A surface made largely of beta strands poses a double problem: a binder must satisfy backbone hydrogen-bonding groups while fitting its side chains among both greasy and charged neighbours. The site here belongs to a protein of the YbhB and YbcL family. Every structure and binding effect below is a computed estimate, and none has been measured.

Target sequence: MYTCDGVNISPPVEFSDVPEFAKSLVLIMDDPDVPTNIRSDGMFDHWVMYDIASTLKGVAEGKFEGTQGVNGTGKTGYTGPCPPDREHRYFFRLYAIDIKLGLSKGKTKSEILEAMNGHIITTALLMGRYNRSRE

Starting minibinder sequence: MFFNSPGPYPIFIRSLTPGFPFSSLFKKLGSDEILEMEYEGDKVRVVIYNEEDGDVYFDEYMTIEEAKEFLREYLK

All mutations are in the binder. Each mutant is built on the reference, the best design so far, and compared with it.

On the binder's second strand, F22 lies against target F92 and L126 to G128, and L25 against target L125 and M127. What do F22H and L25V do to the bound state? They are predicted to destabilise it. H22 keeps the same neighbours but is more polar, while the shorter V25 no longer reaches target M127. Either could be responsible.

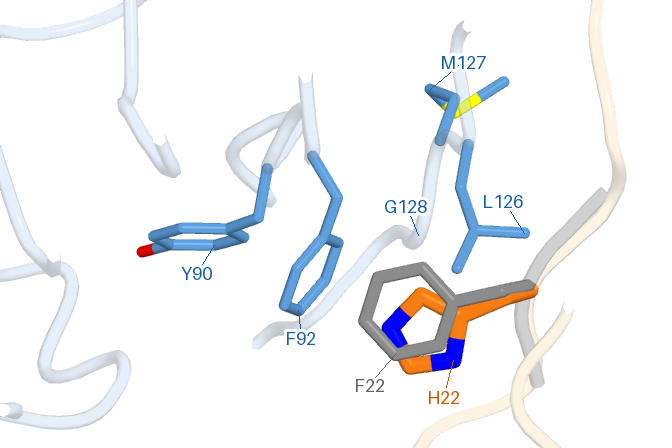
F22H beside target F92 and L126 to G128, with the old side chain gray, the new one orange and target residues blue. In every panel, a dashed line is a polar contact in that particular model; only those that persist from model to model count as bonds in the text.

Binder R14, on the first strand, forms a salt bridge and a backbone hydrogen bond with target E14. Does R14N, with F22M at the target F92 patch, leave binding unchanged? Yes, it is predicted to stay about the same. N14 keeps only the backbone bond, and M22 covers the old patch plus target P11. The salt bridge seems dispensable, and the original reference stays.

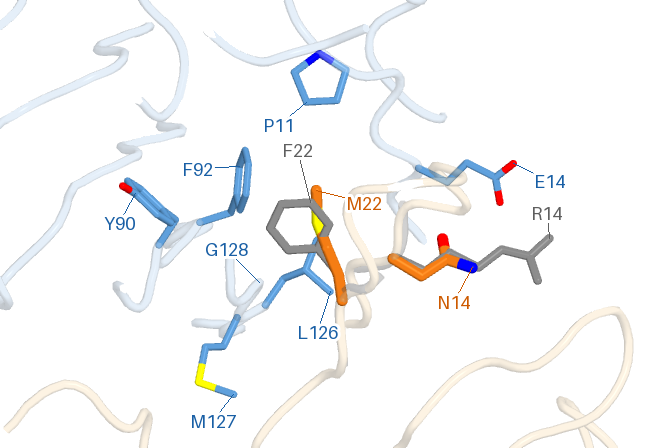
F22M and R14N near target P11, E14, F92 and L126.

Binder N4 bonds to target T123, I13 nestles among target V13, L94, A124 and L126, R14 pairs with target E14, and F20 contacts target P81, Y90 and G128 to Y130. Do N4D, I13L, R14V and F20Y favour binding or disfavour it? The prediction disfavours it. D4 drifts off, L13 shifts its contacts and V14 loses the salt bridge. Y20 leaves its pocket for target Y2, plausibly the greatest cost.

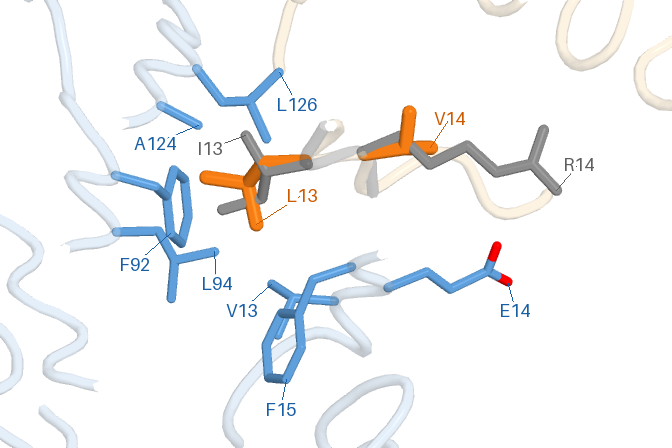
I13L and R14V near target V13, E14, L94 and L126.

Binder F12 pairs its backbone with target S16 and rests on target D17, which forms a salt bridge with R72 of the binder's helix. Do F12M and R72P weaken binding? Yes, they are expected to. The backbone bond survives, but both contacts with target D17 vanish, and proline may also distort the helix.

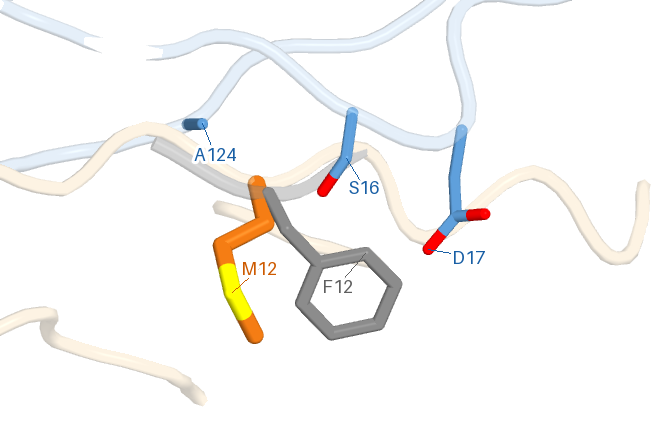
F12M beside target S16 and D17.

Binder loop residue I11 fits against target L94 and T122 to A124, next to F12 on target D17. Is binding better after I11H and F12I, or not? It is predicted to be far worse. No reliable bound arrangement emerges, though a polar ring would seem ill suited to the greasy niche at 11.

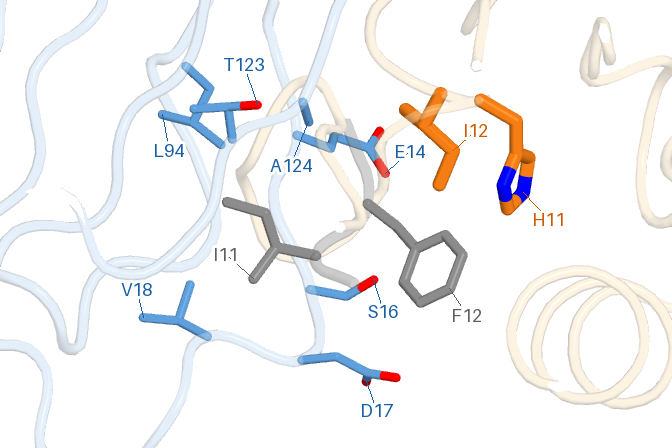
I11H and F12I overlaid on the reference pose, near target S16, D17, L94 and A124.

Binder S15 hydrogen-bonds to the backbone of target P12, just beyond the pairing of R14 with target E14. Would the R14K, S15W mutant be preferred over the reference? No, the reference is predicted to bind far better. The mutant's placement is uncertain. Lysine keeps the charge, so the bulk of tryptophan is the likelier culprit.

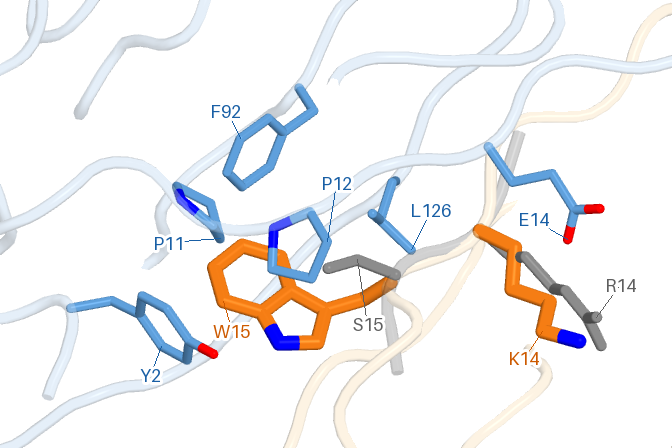
R14K and S15W near target P12, E14 and F92.

Binder M1 grazes target R93, S24 grazes target L125 and L126, F22 covers target F92, and K68 bonds to target S16 and D17. How do M1A, F22I, S24T and K68I affect the bound state? They are predicted to destabilise it greatly. No dependable complex results. Lost charge pairing or poorly fitting branched side chains could explain this.

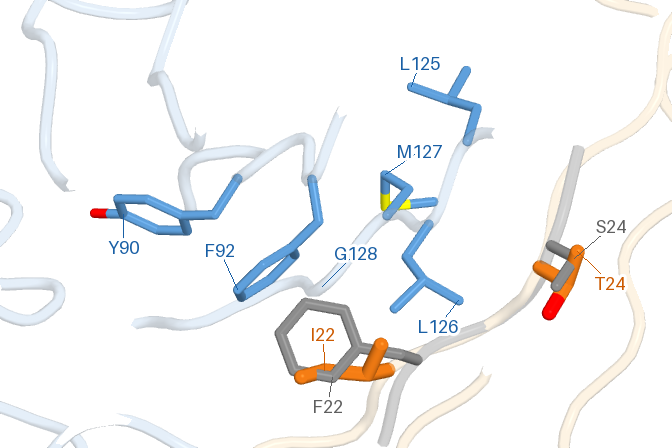
F22I and S24T near target F92 and L125 to G128.

Binder M1 only skims target R93, whereas I11 fills the niche by target L94. Do M1F and I11M leave binding unchanged? Yes, roughly, in the prediction. F1 remains peripheral, and M11 stays in the niche, reaching target V18, Y95 and A96. A flexible hydrophobe appears acceptable here, but neither mutation is kept.

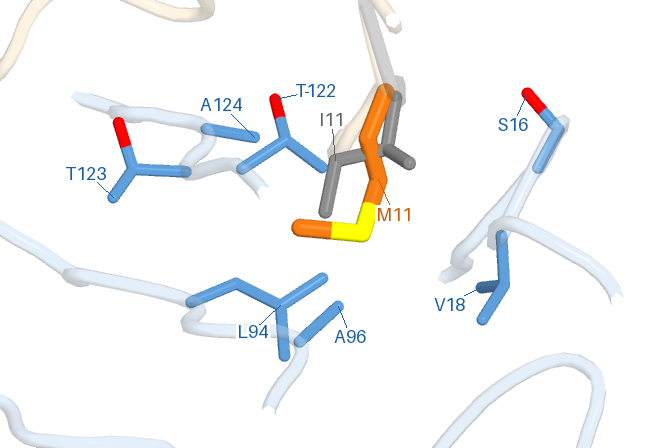
I11M among target V18, L94, A96 and A124.

Binder F3 leans on target L125, and P18 brushes target Y2. Do F3Y and P18L help binding or hinder it? They are predicted to hinder it. Y3 holds its contact, while L18 finds no lasting partner. The contacts explain little, though proline may have been shaping the loop between the strands.

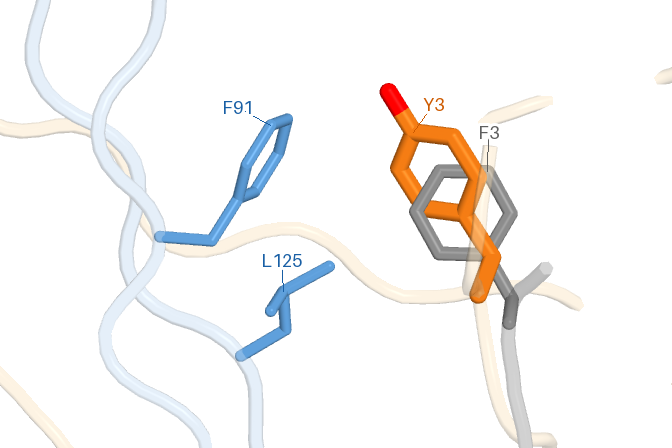
F3Y beside target F91 and L125.

Binder F12 and R14 pair with target S16 and E14 along the first strand. Do F12W and R14L weaken binding? Yes, according to the prediction. W12 adds a hydrogen bond to target D17, while L14 loses the salt bridge and F20 slips off target Y90. An extra bond evidently does not guarantee a better overall fit.

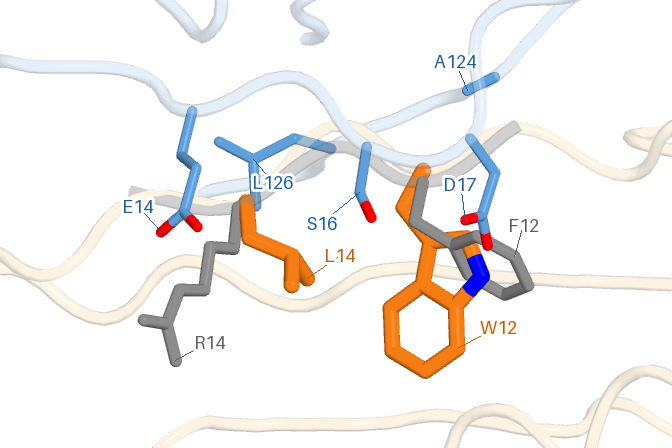
F12W and R14L near target E14, S16 and D17.

Binder I11 and I13 both touch target L94, while F12 and S15 bond to target S16 and P12. Is binding better after I11V, F12G, I13Y and S15D? No, it is computed to be much worse. No trustworthy pose is found. Glycine may loosen the strand, and tyrosine may crowd the space at 13.

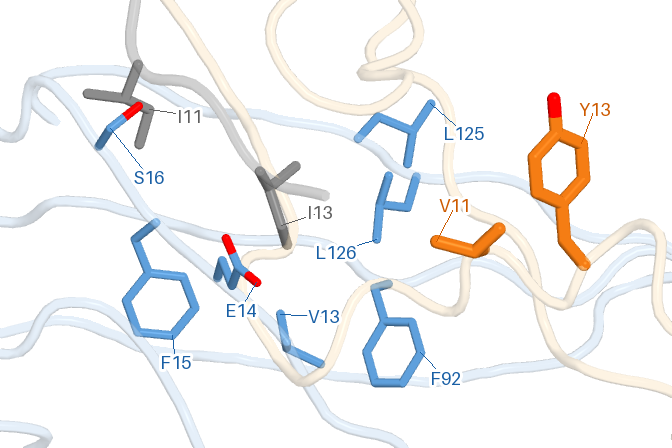
I13Y and I11V overlaid on the reference pose, near target V13, F15, F92 and L126.

Binder I13 and F22 share target L126, S15 bonds to target P12, and K68 to target S16 and D17. Would the I13K, S15E, F22M, K68N mutant be preferred? No, the prediction strongly favours the reference. The mutant cannot be placed reliably. F22M was tolerated earlier, so suspicion falls on the charges at 13 and 15 or the lost lysine.

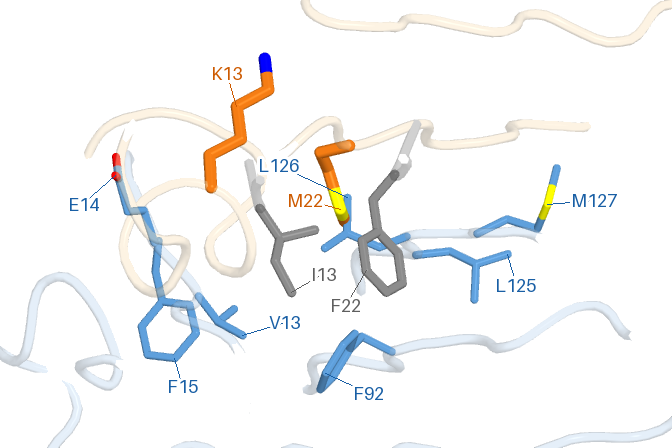
I13K and F22M overlaid on the reference pose, near target V13, F92 and L126.

Binder F12 and S23 make backbone pairs with target S16 and M127, one on each strand. What is the impact of F12T and S23D on the bound state? It is predicted to be severely destabilised. The binding mode becomes unclear. Aspartate is a poor strand former, and threonine lacks the ring that covered target D17.

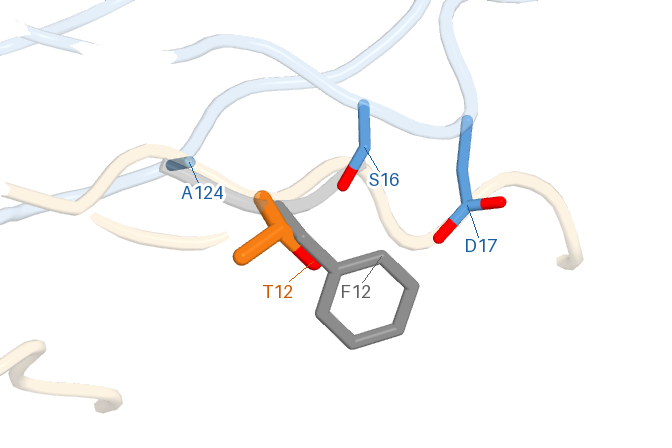
F12T beside target S16 and D17.

Binder S15 bonds to target P12, which the neighbouring L16 hardly reaches. Do S15A and L16F leave binding unchanged? No, predicted binding goes up. A15 touches target F92, while F16 lies on target P12 and E14 and makes a backbone bond to P12. Extended pairing and nonpolar contact seem to outweigh R14's salt bridge, which disappears. This mutant becomes the reference.

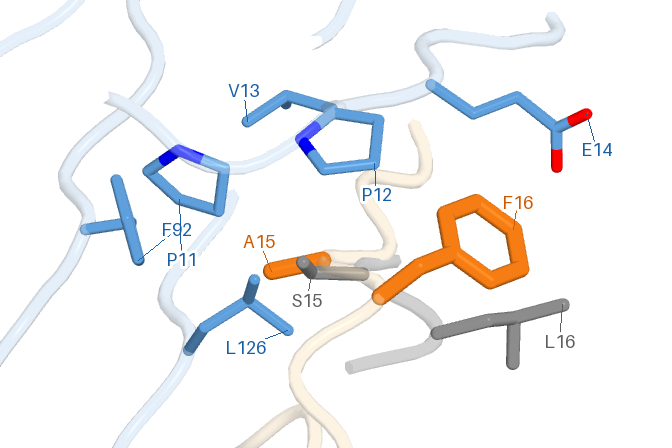
S15A and L16F near target P12, E14 and F92.

Binder I13 now also touches target F15, R14 pairs with the backbone of target E14, P21 skirts target R129, and K68 holds target S16 and D17. Do I13A, R14Y, P21Q and K68L favour binding? They are predicted to disfavour it heavily. No convincing pose remains. Alanine probably leaves a cavity at 13, and leucine cannot replace the lysine's charge.

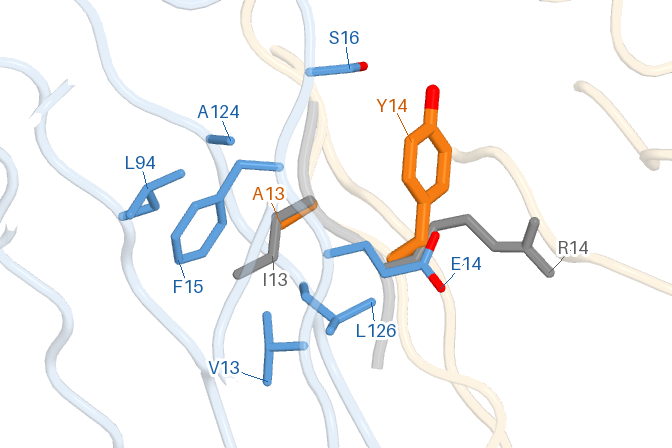
I13A and R14Y near target V13, E14, F15 and L94.

Binder L25 pairs with the backbone of target L125 and lies against L125 and M127, while R72 bridges to target D17. Do L25Q and R72L weaken binding? Yes, the predicted loss is large. Neither new residue holds a contact, and F3 leaves target L125 too. Polar glutamine may let this end of the strand peel away.

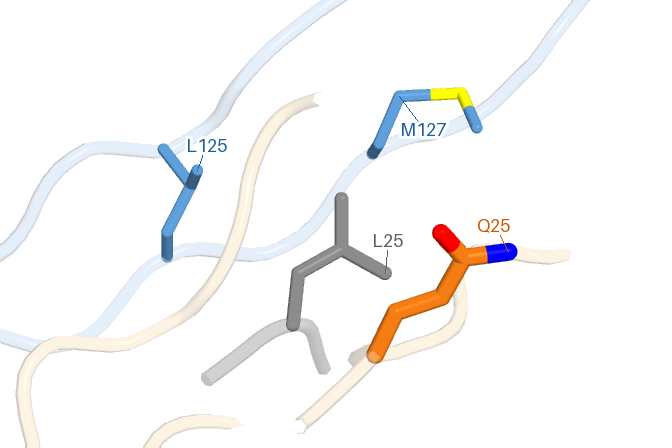
L25Q beside target L125 and M127.

Binder T17 touches target Y2 and P11, and L25 spans target L125 and M127. Is binding better after T17K and L25F, or not? It is expected to be worse. K17 reaches target Y130, F25 loses side-chain contact with target L125, and F20 lets go of target P81 and Y90. The ring at 25 may fit less well than leucine.

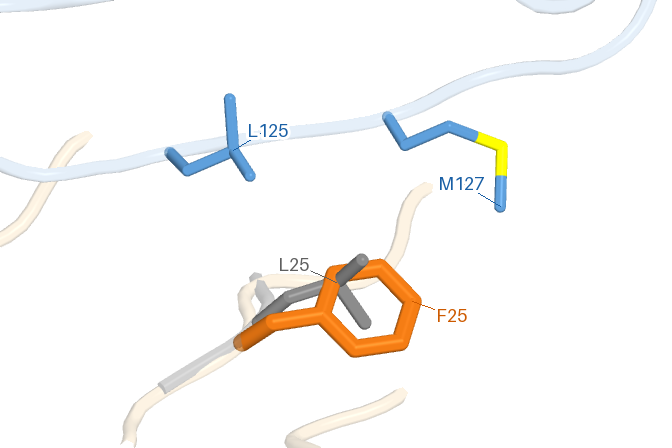
L25F beside target L125 and M127.

Binder T17 touches target Y2 and P11, P21 skirts target R129, F22 covers target Y90, F92 and L126 to G128, and S24 grazes target L125 and L126. Would the T17K, P21H, F22Y, S24A mutant be preferred? Yes, it is predicted to bind far better. H21 forms a backbone bond with target R129, Y22 keeps target F92, L126 and G128, and K17 and A24 make only glancing contact. Replacing proline supplies a backbone NH, plausibly extending the pairing, though no mutation is tested alone. All four enter the new reference.

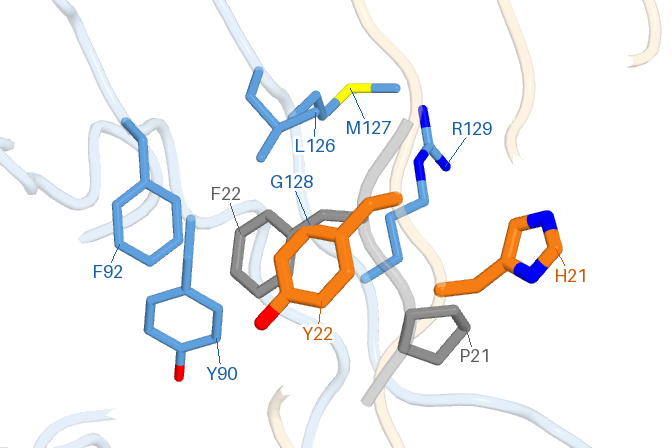
F22Y and P21H near target F92, L126, G128 and R129.

Binder Y9 has a backbone bond with target T122, and I11 sits by target L94. How do Y9N and I11P affect the bound state? The prediction is a sharp destabilisation. P11 stays in the niche, but N9 and P6 both lose their bonds to target T122. Proline's rigidity may be reshaping the loop.

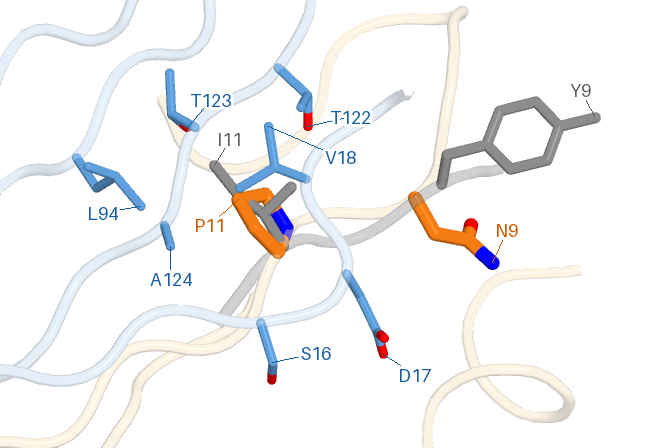
I11P and Y9N near target V18, L94 and T122 to A124.

The best design overall therefore carries S15A, L16F, T17K, P21H, F22Y and S24A, and is predicted to bind far better than the start.

Its sequence is: MFFNSPGPYPIFIRAFKPGFHYSALFKKLGSDEILEMEYEGDKVRVVIYNEEDGDVYFDEYMTIEEAKEFLREYLK

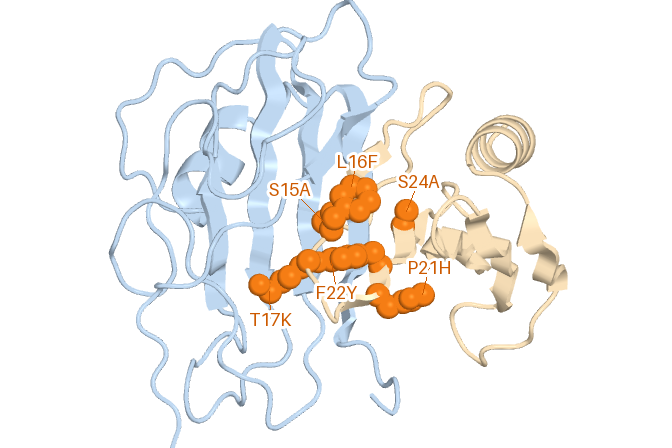
The final complex, with the target pale blue, the binder pale orange and side chains that differ from the start as orange spheres.

The predictions favour a binder that pairs backbones along two target strands: binder 12, 14 and 16 with target S16, E14 and P12, and binder 19, 21, 23 and 25 with target N131, R129, M127 and L125. Around target F92, L94 and L126, they favour isoleucine or methionine at binder 11, isoleucine at 13, small alanine at 15 and a ring at 22, where methionine also passes. Phenylalanine suits 12, 16 and 20, leucine suits 25, and positive charges at 68 and 72 complement target D17. The salt bridge at 14 appears optional.

Since mutations always come in groups, the warnings are inferences. The predictions argue against charge or a marked size change at binder 13, bulk or acid at 15, replacing F12 or L25, and proline at 11 or 21.